Editing a nanobody against XisI

The target was the bacterial protein XisI: MDKLNQYQTIIQDLLLEHAKTKPAYGDIEVDVSFDAERHHYQIWHTGWLQKRWVHHCPMHFTIRNNKIWLLANSTEYDLAQELVEQGVPKQDIVLGFHPSYMRELSDYAVG

The starting nanobody, numbered sequentially along its chain rather than by an antibody scheme, was: DVQLQASGGGSVQAGGSLRLSCVASQNLTKFLSLGWYRQVPGSQRERVALINNVMTIYAGSVEGRFTISRDNAKNSIYLQMNNLKPEDSAVYYCRAYTRKAYWGQGTQVTVSS

Modelled complex:
């Protein structure tokens, strides 16, 4: 199994595990959205919290040049470390929501 | 609540073999990954082997000598350790991971020259 397929499966398993947990308040649905052709893997929260419509993507990964790019994490979880815990080397993980100069200061890949 | 019970450690001469076992209180398929780690006094715990749904990873120092495996029917994780060296002496811990780590109590491996 090549690296792209391995990383795709790791991401999907991780997001499916996270999707088992719903927000504590509101009538919020939690859905995964997997685009295996363009390699975008997301969790979405949609629904009503009292009078406010919630439409939010708390977790978003893409795969680019055999590296996992973390594009969004608005949660308390350290998603990059969770990838490390699944055996992904730090040099194959990019904190895509950081500018390049910040990525150069971390143990993760610049790009 | 997840309980992991490690066993199979002991004393062995260099070049010998041991097989570690770890029994989980829950179905192994509930975890994203399973592994074996080791620790010598005064050092950090280091990963020796990991298995998930897509790959198996070994530390460079044990590659070719150690084999991690799992038996889902017995809720058990194994580490077959061959051609043991004195530097392999450590406490070995099994680990199951999903969104947090669950650890076994450890089993001592001692390799004599």
């Amino acid at each position: 199994m090549d690296k792209l397929n391995q990383y795709q499966t790791i991401i999907q398993d991780l997001l499916l595990e996270h999707a088992k947990t719903k927000p504590a308040y509101g009538d919020i649905e939690v859905d995964v959205s997997f685009d295996a052709e363009r390699h975008h893997y997301q969790i979405w929260h949609t629904g009503w919290l009292q009078k406010r419509w919630v439409h939010h993507c708390p977790m978003h990964f893409t795969i680019r040049n055999n590296k996992i790019w973390l594009l969004a994490n608005s949660t308390e979880y350290d998603l990059a470390q969770e990838l490390v815990e699944q055996g992904v080397p730090k040099q194959d993980i990019v904190l895509g929501f950081h500018p390049s100069y910040m990525r150069e200061l971390s143990d993760y890949a610049v790009g | 609540d997840v309980q992991l019970q490690a066993s199979g450690g002991g004393s062995v001469q260099a070049g010998g073999s041991l097989r570690l076992s770890c029994v989980a209180s829950q179905n192994l398929t509930k975890f994203l990954s399973l592994g074996w780690y080791r620790q010598v006094p005064g050092s950090q715990r280091e990963r020796v082997a990991l298995i998930n749904n897509v790959m198996t990873i070994y530390a460079g120092s044990v590659e070719g000598r150690f084999t991690i495996s799992r038996d889902n029917a017995k809720n058990s994780i194994y580490l077959q350790m061959n051609n043991l060296k004195p530097e392999d002496s450590a406490v070995y811990y099994c680990r199951a991971y999903t969104r947090k780590a669950y650890w076994g109590q450890g089993t001592q491996v001692t390799v004599s020259s």

All the structures and outcomes here came from computation, and none was measured in an experiment.

Candidate 1 made the edit Asn53→Arg in the nanobody's CDR2, and predicted affinity rose. The asparagine had hydrogen-bonded to Asp13, on a target helix. Arginine turned that into a salt bridge, so pairing opposite charges probably explained the gain, although binder Met55 also picked up a contact with target Val88. This design became the current lead.

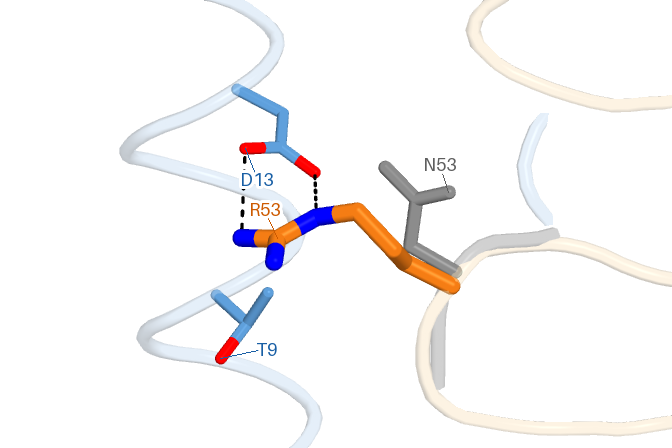
Asn53→Arg beside target Thr9 and Asp13, with the old side chain gray, the new one orange and target residues blue, as in all the close-ups. These views use one predicted model apiece and draw its polar contacts as dashes; the text counts only contacts that most of the models share.

Candidate 2 tried Val54→His next door. Predicted affinity fell sharply, and no reliable binding pose emerged. In the current lead, the valine nestled against the target's Met1, Gln6, Thr9 and Ile10, with its backbone hydrogen-bonded to Gln6. A larger, polar ring may simply not have fitted there.

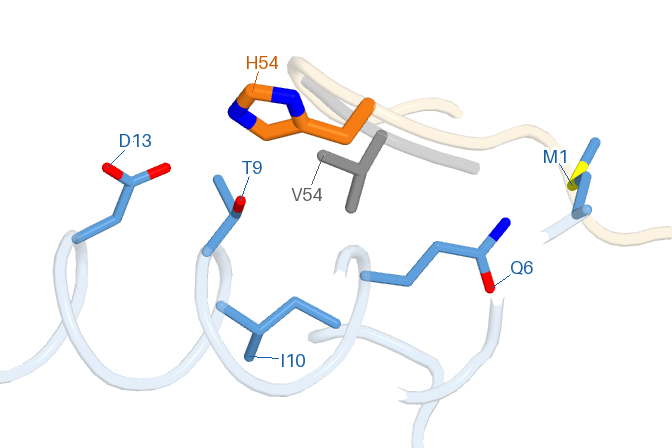
Val54→His near target Met1, Gln6, Thr9, Ile10 and Asp13.

Candidate 3 combined Leu32→Asn in CDR1 with Leu50→Phe and Asn52→Thr in CDR2, and predicted affinity fell a long way. All three original residues had touched the target's Gln86: the leucines by packing, Asn52 by a hydrogen bond to its backbone. Leu32 had also rested on target Asp13 and Glu17. With no trustworthy pose for the variant, I could not say which edit mattered most.

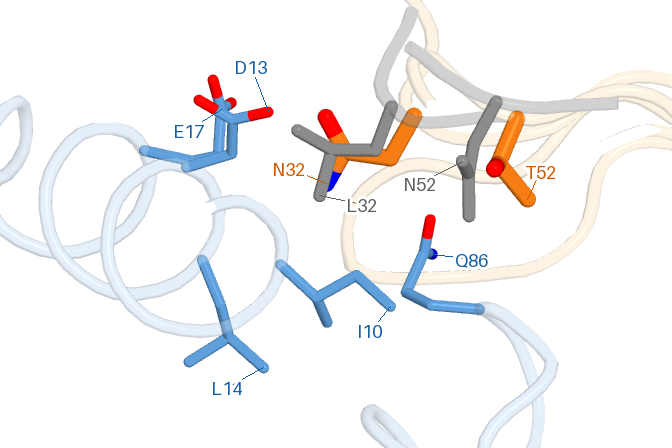
Leu32→Asn and Asn52→Thr among target Ile10, Asp13, Leu14, Glu17 and Gln86.

With Met55→His in CDR2, and Arg95→Tyr and Arg99→Tyr in CDR3, candidate 4 showed a large fall in predicted affinity. His55 hydrogen-bonded to the backbone of target Gln86 but gave up methionine's packing on Gln6, Ile10 and Val88. Tyr95 offered only a hydrogen bond to target Glu85, where there had been a salt bridge. Tyr99 stayed against target His18 but lost Glu17, Thr21 and Tyr77. Any of these losses could have contributed.

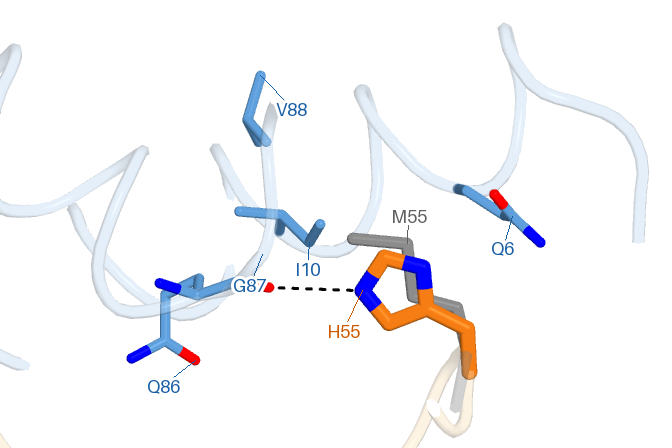
Met55→His with target Gln6, Ile10, Gln86, Gly87 and Val88.

Candidate 5 brought together Leu32→Phe, Met55→Gly and Arg99→Phe. Again predicted affinity fell steeply, and the complex could not be modelled with confidence. Glycine left no side chain to cover target Ile10, while the two rigid rings replaced more flexible residues that had lain against target Glu17. Lost packing and crowding were both plausible causes.

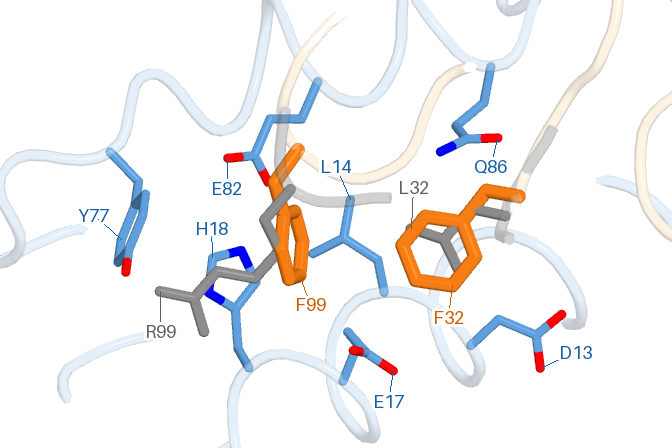
Arg99→Phe and Leu32→Phe around target Asp13, Leu14, Glu17, His18, Tyr77, Glu82 and Gln86.

In candidate 6, Arg53→Thr and Thr98→Arg brought a large fall in predicted affinity. Arg98, in CDR3, replaced a hydrogen bond to target Glu17 with a salt bridge, but the short Thr53 only grazed target Thr9 and Asp13. One salt bridge had been traded for another, and they were apparently not interchangeable.

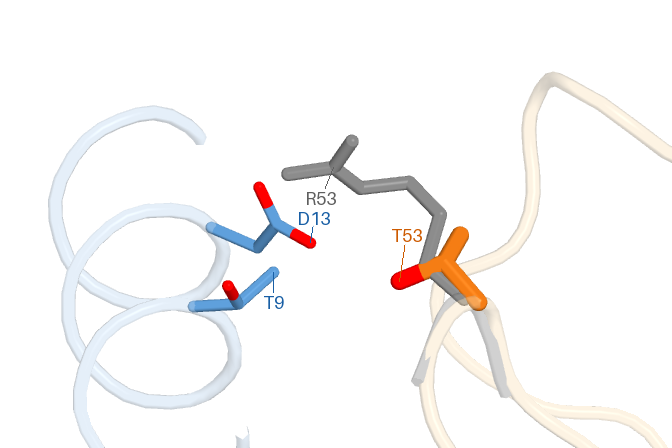
Arg53→Thr beside target Thr9 and Asp13.

Candidate 7 carried Leu32→Pro, Leu50→Val and Arg53→Pro. Predicted affinity fell far below the current lead's, and the nanobody settled into a different pose. Pro32 now lay against target Leu16 and Lys20, Pro53 touched Leu16 instead of pairing with Asp13, and Val50 made no lasting contact. Proline restricts the backbone, so the loops may have lost their shape as well as their anchors.

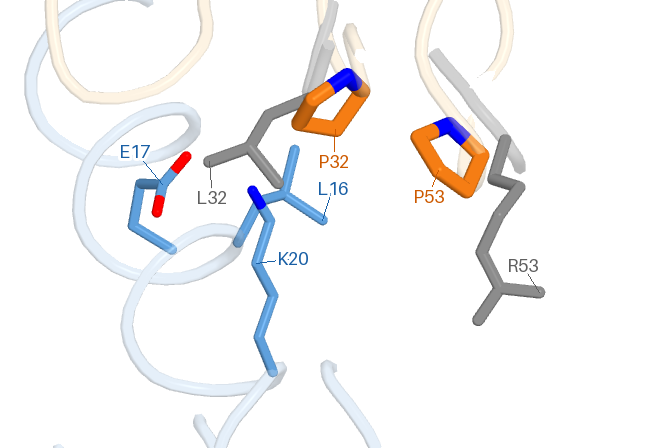
Leu32→Pro and Arg53→Pro near target Leu16, Glu17 and Lys20, with the old binder laid onto the new pose.

For candidate 8, the edits were Ser33→Gly in CDR1, Asn52→Asp in CDR2 and Tyr97→Trp in CDR3. Predicted affinity fell heavily, with no dependable pose. Ser33 and Asn52 had hydrogen-bonded to target Gln86, and Tyr97 had leaned on Glu85. Glycine has no hydroxyl, aspartate brings negative charge to an acidic surface, and tryptophan needs more room, so each was a suspect.

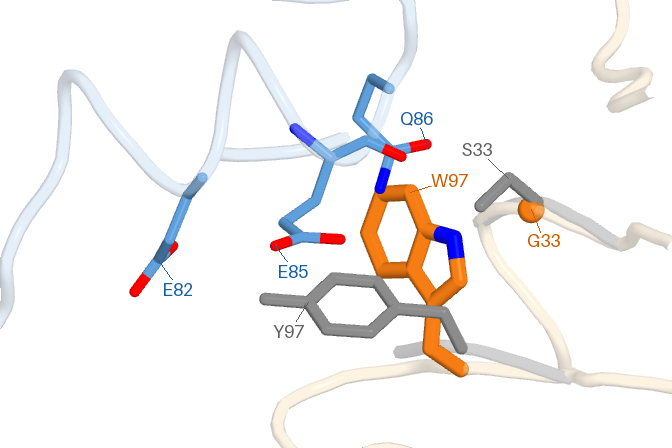
Tyr97→Trp and Ser33→Gly near target Glu82, Glu85 and Gln86, with the variant laid onto the earlier design's pose.

Candidate 9 paired Leu32→Arg with Arg53→Asn, and the fall in predicted affinity was large. Arg32 packed on target Leu14 and Gln86 but left Asp13 and Glu17, forming a salt bridge with neither. Asn53 hardly reached Asp13. Merely placing a positive charge near acidic residues did not seem to be enough.

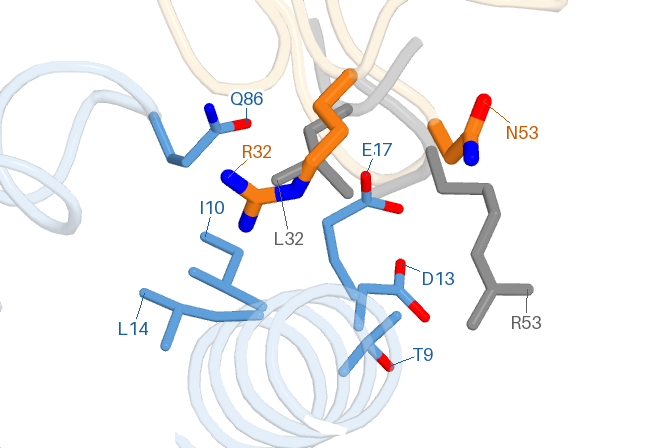
Leu32→Arg and Arg53→Asn among target Thr9, Ile10, Asp13, Leu14, Glu17 and Gln86.

The CDR3 edit Ala101→Lys, in candidate 10, left predicted affinity essentially unchanged. Alanine had made no stable contact, whereas lysine formed a salt bridge with target Glu85. Binder Arg95 already paired with that glutamate, so perhaps a second partner added little. The current lead stayed as it was.

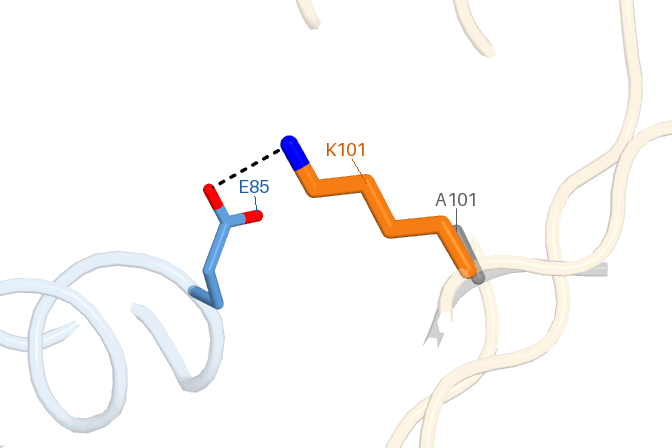
Ala101→Lys beside target Glu85.

Candidate 11 made Thr29→Ser in CDR1 along with Arg53→Asn, and predicted affinity fell. Neither residue at position 29 held on to the target. At position 53, the salt bridge with target Asp13 went back to a hydrogen bond, and binder Met55 lost target Val88. This mirrored candidate 1, pointing to the missing arginine as the likely cause.

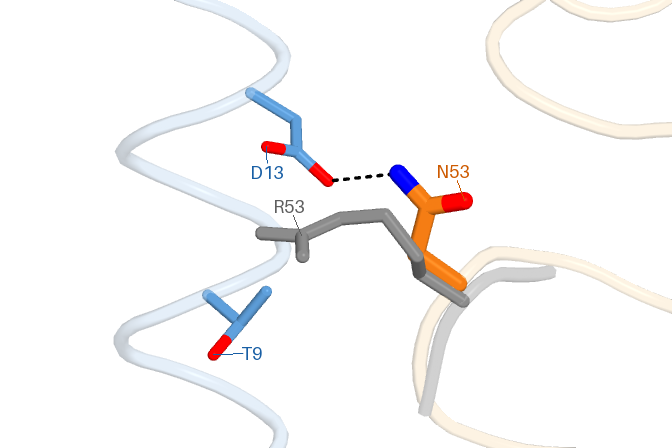
Arg53→Asn beside target Thr9 and Asp13.

Candidate 12 changed Met55→Phe and Ile57→Val, both in CDR2, and predicted affinity rose. Phenylalanine kept the packing on target Gln6, Ile10 and Gly87, though not Val88. Valine sat against Gly87, which isoleucine had only brushed. Binder Ser33 and Val54 lost hydrogen bonds, to target Gln86 and Gln6 respectively, so the gain presumably came from a better nonpolar fit. Both edits went forward in the new current lead, their shares unresolved.

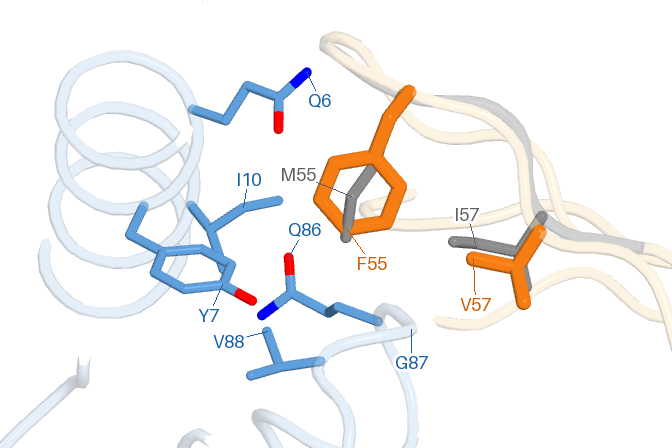
Met55→Phe and Ile57→Val with target Gln6, Tyr7, Ile10, Gln86, Gly87 and Val88.

Predicted affinity fell with candidate 13, Tyr97→Ser. Serine hydrogen-bonded to target Gln86, but the ring's packing on Glu85 was gone. Other contacts came and went, with binder Ser33 releasing the backbone of target Glu85 and binder Thr98 releasing Glu17. The ring may have been steadying its neighbours as well as covering the target.

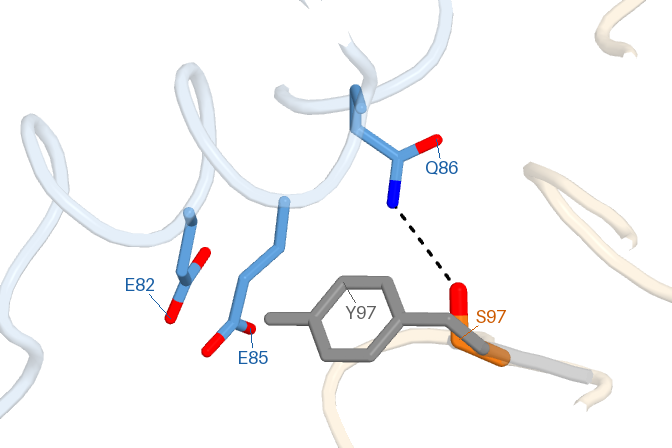
Tyr97→Ser near target Glu82, Glu85 and Gln86.

Candidate 14 tested Phe55→Lys, and predicted affinity fell. Lysine still touched target Gln6 and hydrogen-bonded to the backbone of Gly87, but it no longer packed on Ile10. Like histidine earlier, it had exchanged nonpolar contact for a hydrogen bond, which appeared to be a poor trade at this position.

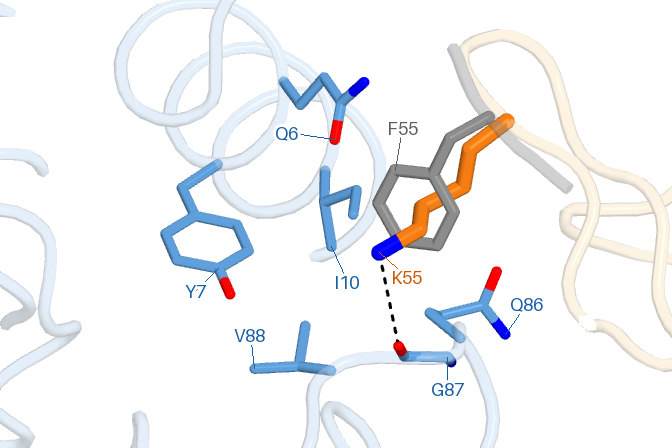
Phe55→Lys with target Gln6, Tyr7, Ile10, Gln86, Gly87 and Val88.

Candidate 15 made three CDR3 edits, Thr98→Asn, Arg99→Met and Ala101→Lys, and predicted affinity rose. Asn98 kept the hydrogen bond to target Glu17 and added packing against it. Met99 retained only packing on target His18, while Lys101 lay along Glu85 and formed a salt bridge with it. Binder Arg95 gained a hydrogen bond to that glutamate's backbone, and Val54 regained its bond to target Gln6. Lys101 alone had made no real difference earlier, which suggested that the other edits, or the combination, were responsible. All three joined the current lead.

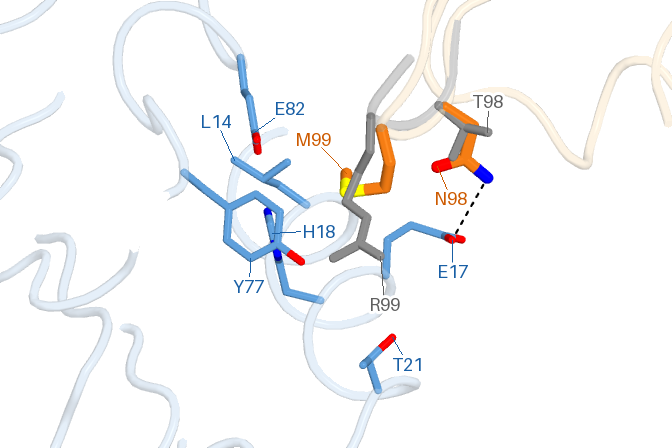
Arg99→Met and Thr98→Asn near target Leu14, Glu17, His18, Thr21, Tyr77 and Glu82.

Candidate 16 introduced Phe55→Ala, Tyr97→Arg and Asn98→Ile, and predicted affinity fell markedly. Alanine reached target Gln6 but neither Ile10 nor Gly87. Arg97 packed on target Glu85 without a salt bridge and lost Gln86, and Ile98 touched Glu17 but could not hydrogen-bond to it. Each edit removed something, so none could be singled out.

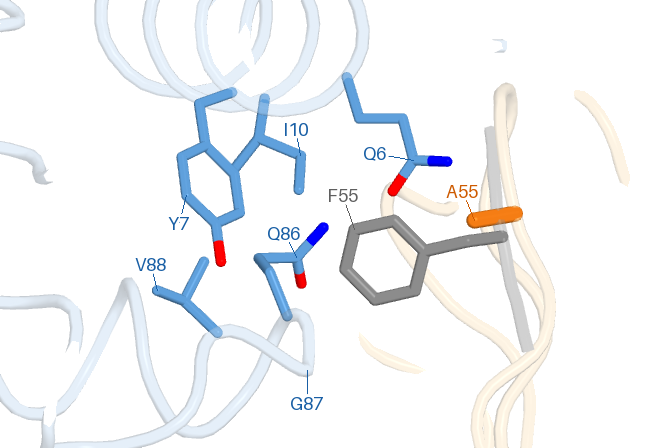
Phe55→Ala with target Gln6, Tyr7, Ile10, Gln86, Gly87 and Val88.

With Arg95→His, candidate 17 saw predicted affinity fall. Arginine had held target Glu85 through both a salt bridge and a hydrogen bond to its backbone. Histidine, shorter and usually uncharged, scarcely touched it. Binder Lys101 was still present but apparently could not make up the loss.

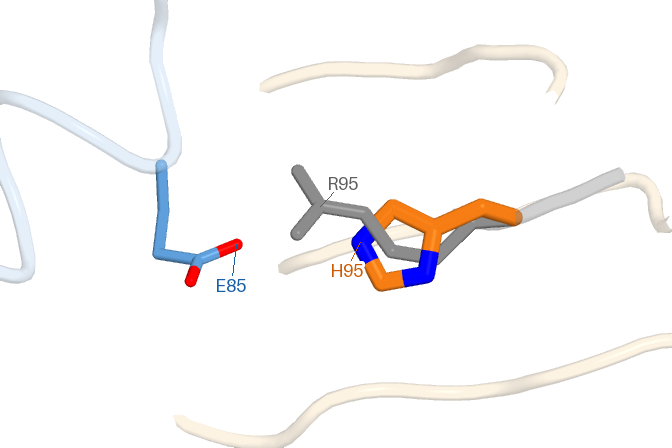
Arg95→His beside target Glu85.

That left candidate 15 as the best design overall, with a confidently modelled interface and a predicted affinity far above the starting nanobody's. It carried Asn53→Arg, Met55→Phe, Ile57→Val, Thr98→Asn, Arg99→Met and Ala101→Lys.

Its sequence was: DVQLQASGGGSVQAGGSLRLSCVASQNLTKFLSLGWYRQVPGSQRERVALINRVFTVYAGSVEGRFTISRDNAKNSIYLQMNNLKPEDSAVYYCRAYNMKKYWGQGTQVTVSS

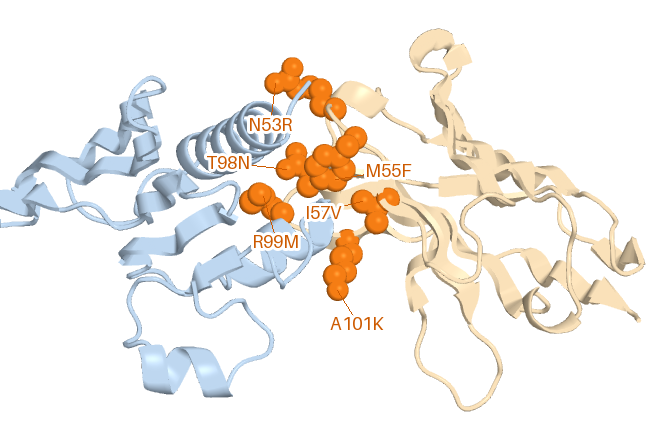
The whole final complex, with the target pale blue, the binder pale orange and the side chains that differ from the start as orange spheres.

So what did this target want? The predictions favored long, positive side chains at binder positions 53 and 95, paired with the target's Asp13 and Glu85. They favored nonpolar cover for the patch around target Gln6, Ile10 and Gly87, with compact valine at 54 and phenylalanine at 55, accompanied by valine at 57. They also favored keeping the tyrosine ring at 97 against target Glu85. Asparagine at 98, hydrogen-bonded to target Glu17, and methionine at 99, against His18, were supported only as a group with Lys101.

Binder Leu32, Ser33, Leu50 and Asn52 gathered around target Glu85 and Gln86 and seemed best left alone, although they were only ever changed alongside other residues. The things to avoid, in these predictions, were histidine at 54, polar or tiny side chains at 55, shorter replacements for the two key arginines, and probably prolines in the contacting loops. Extra positive charge was no guarantee of higher predicted affinity, and a new hydrogen bond tended not to repay the loss of good packing.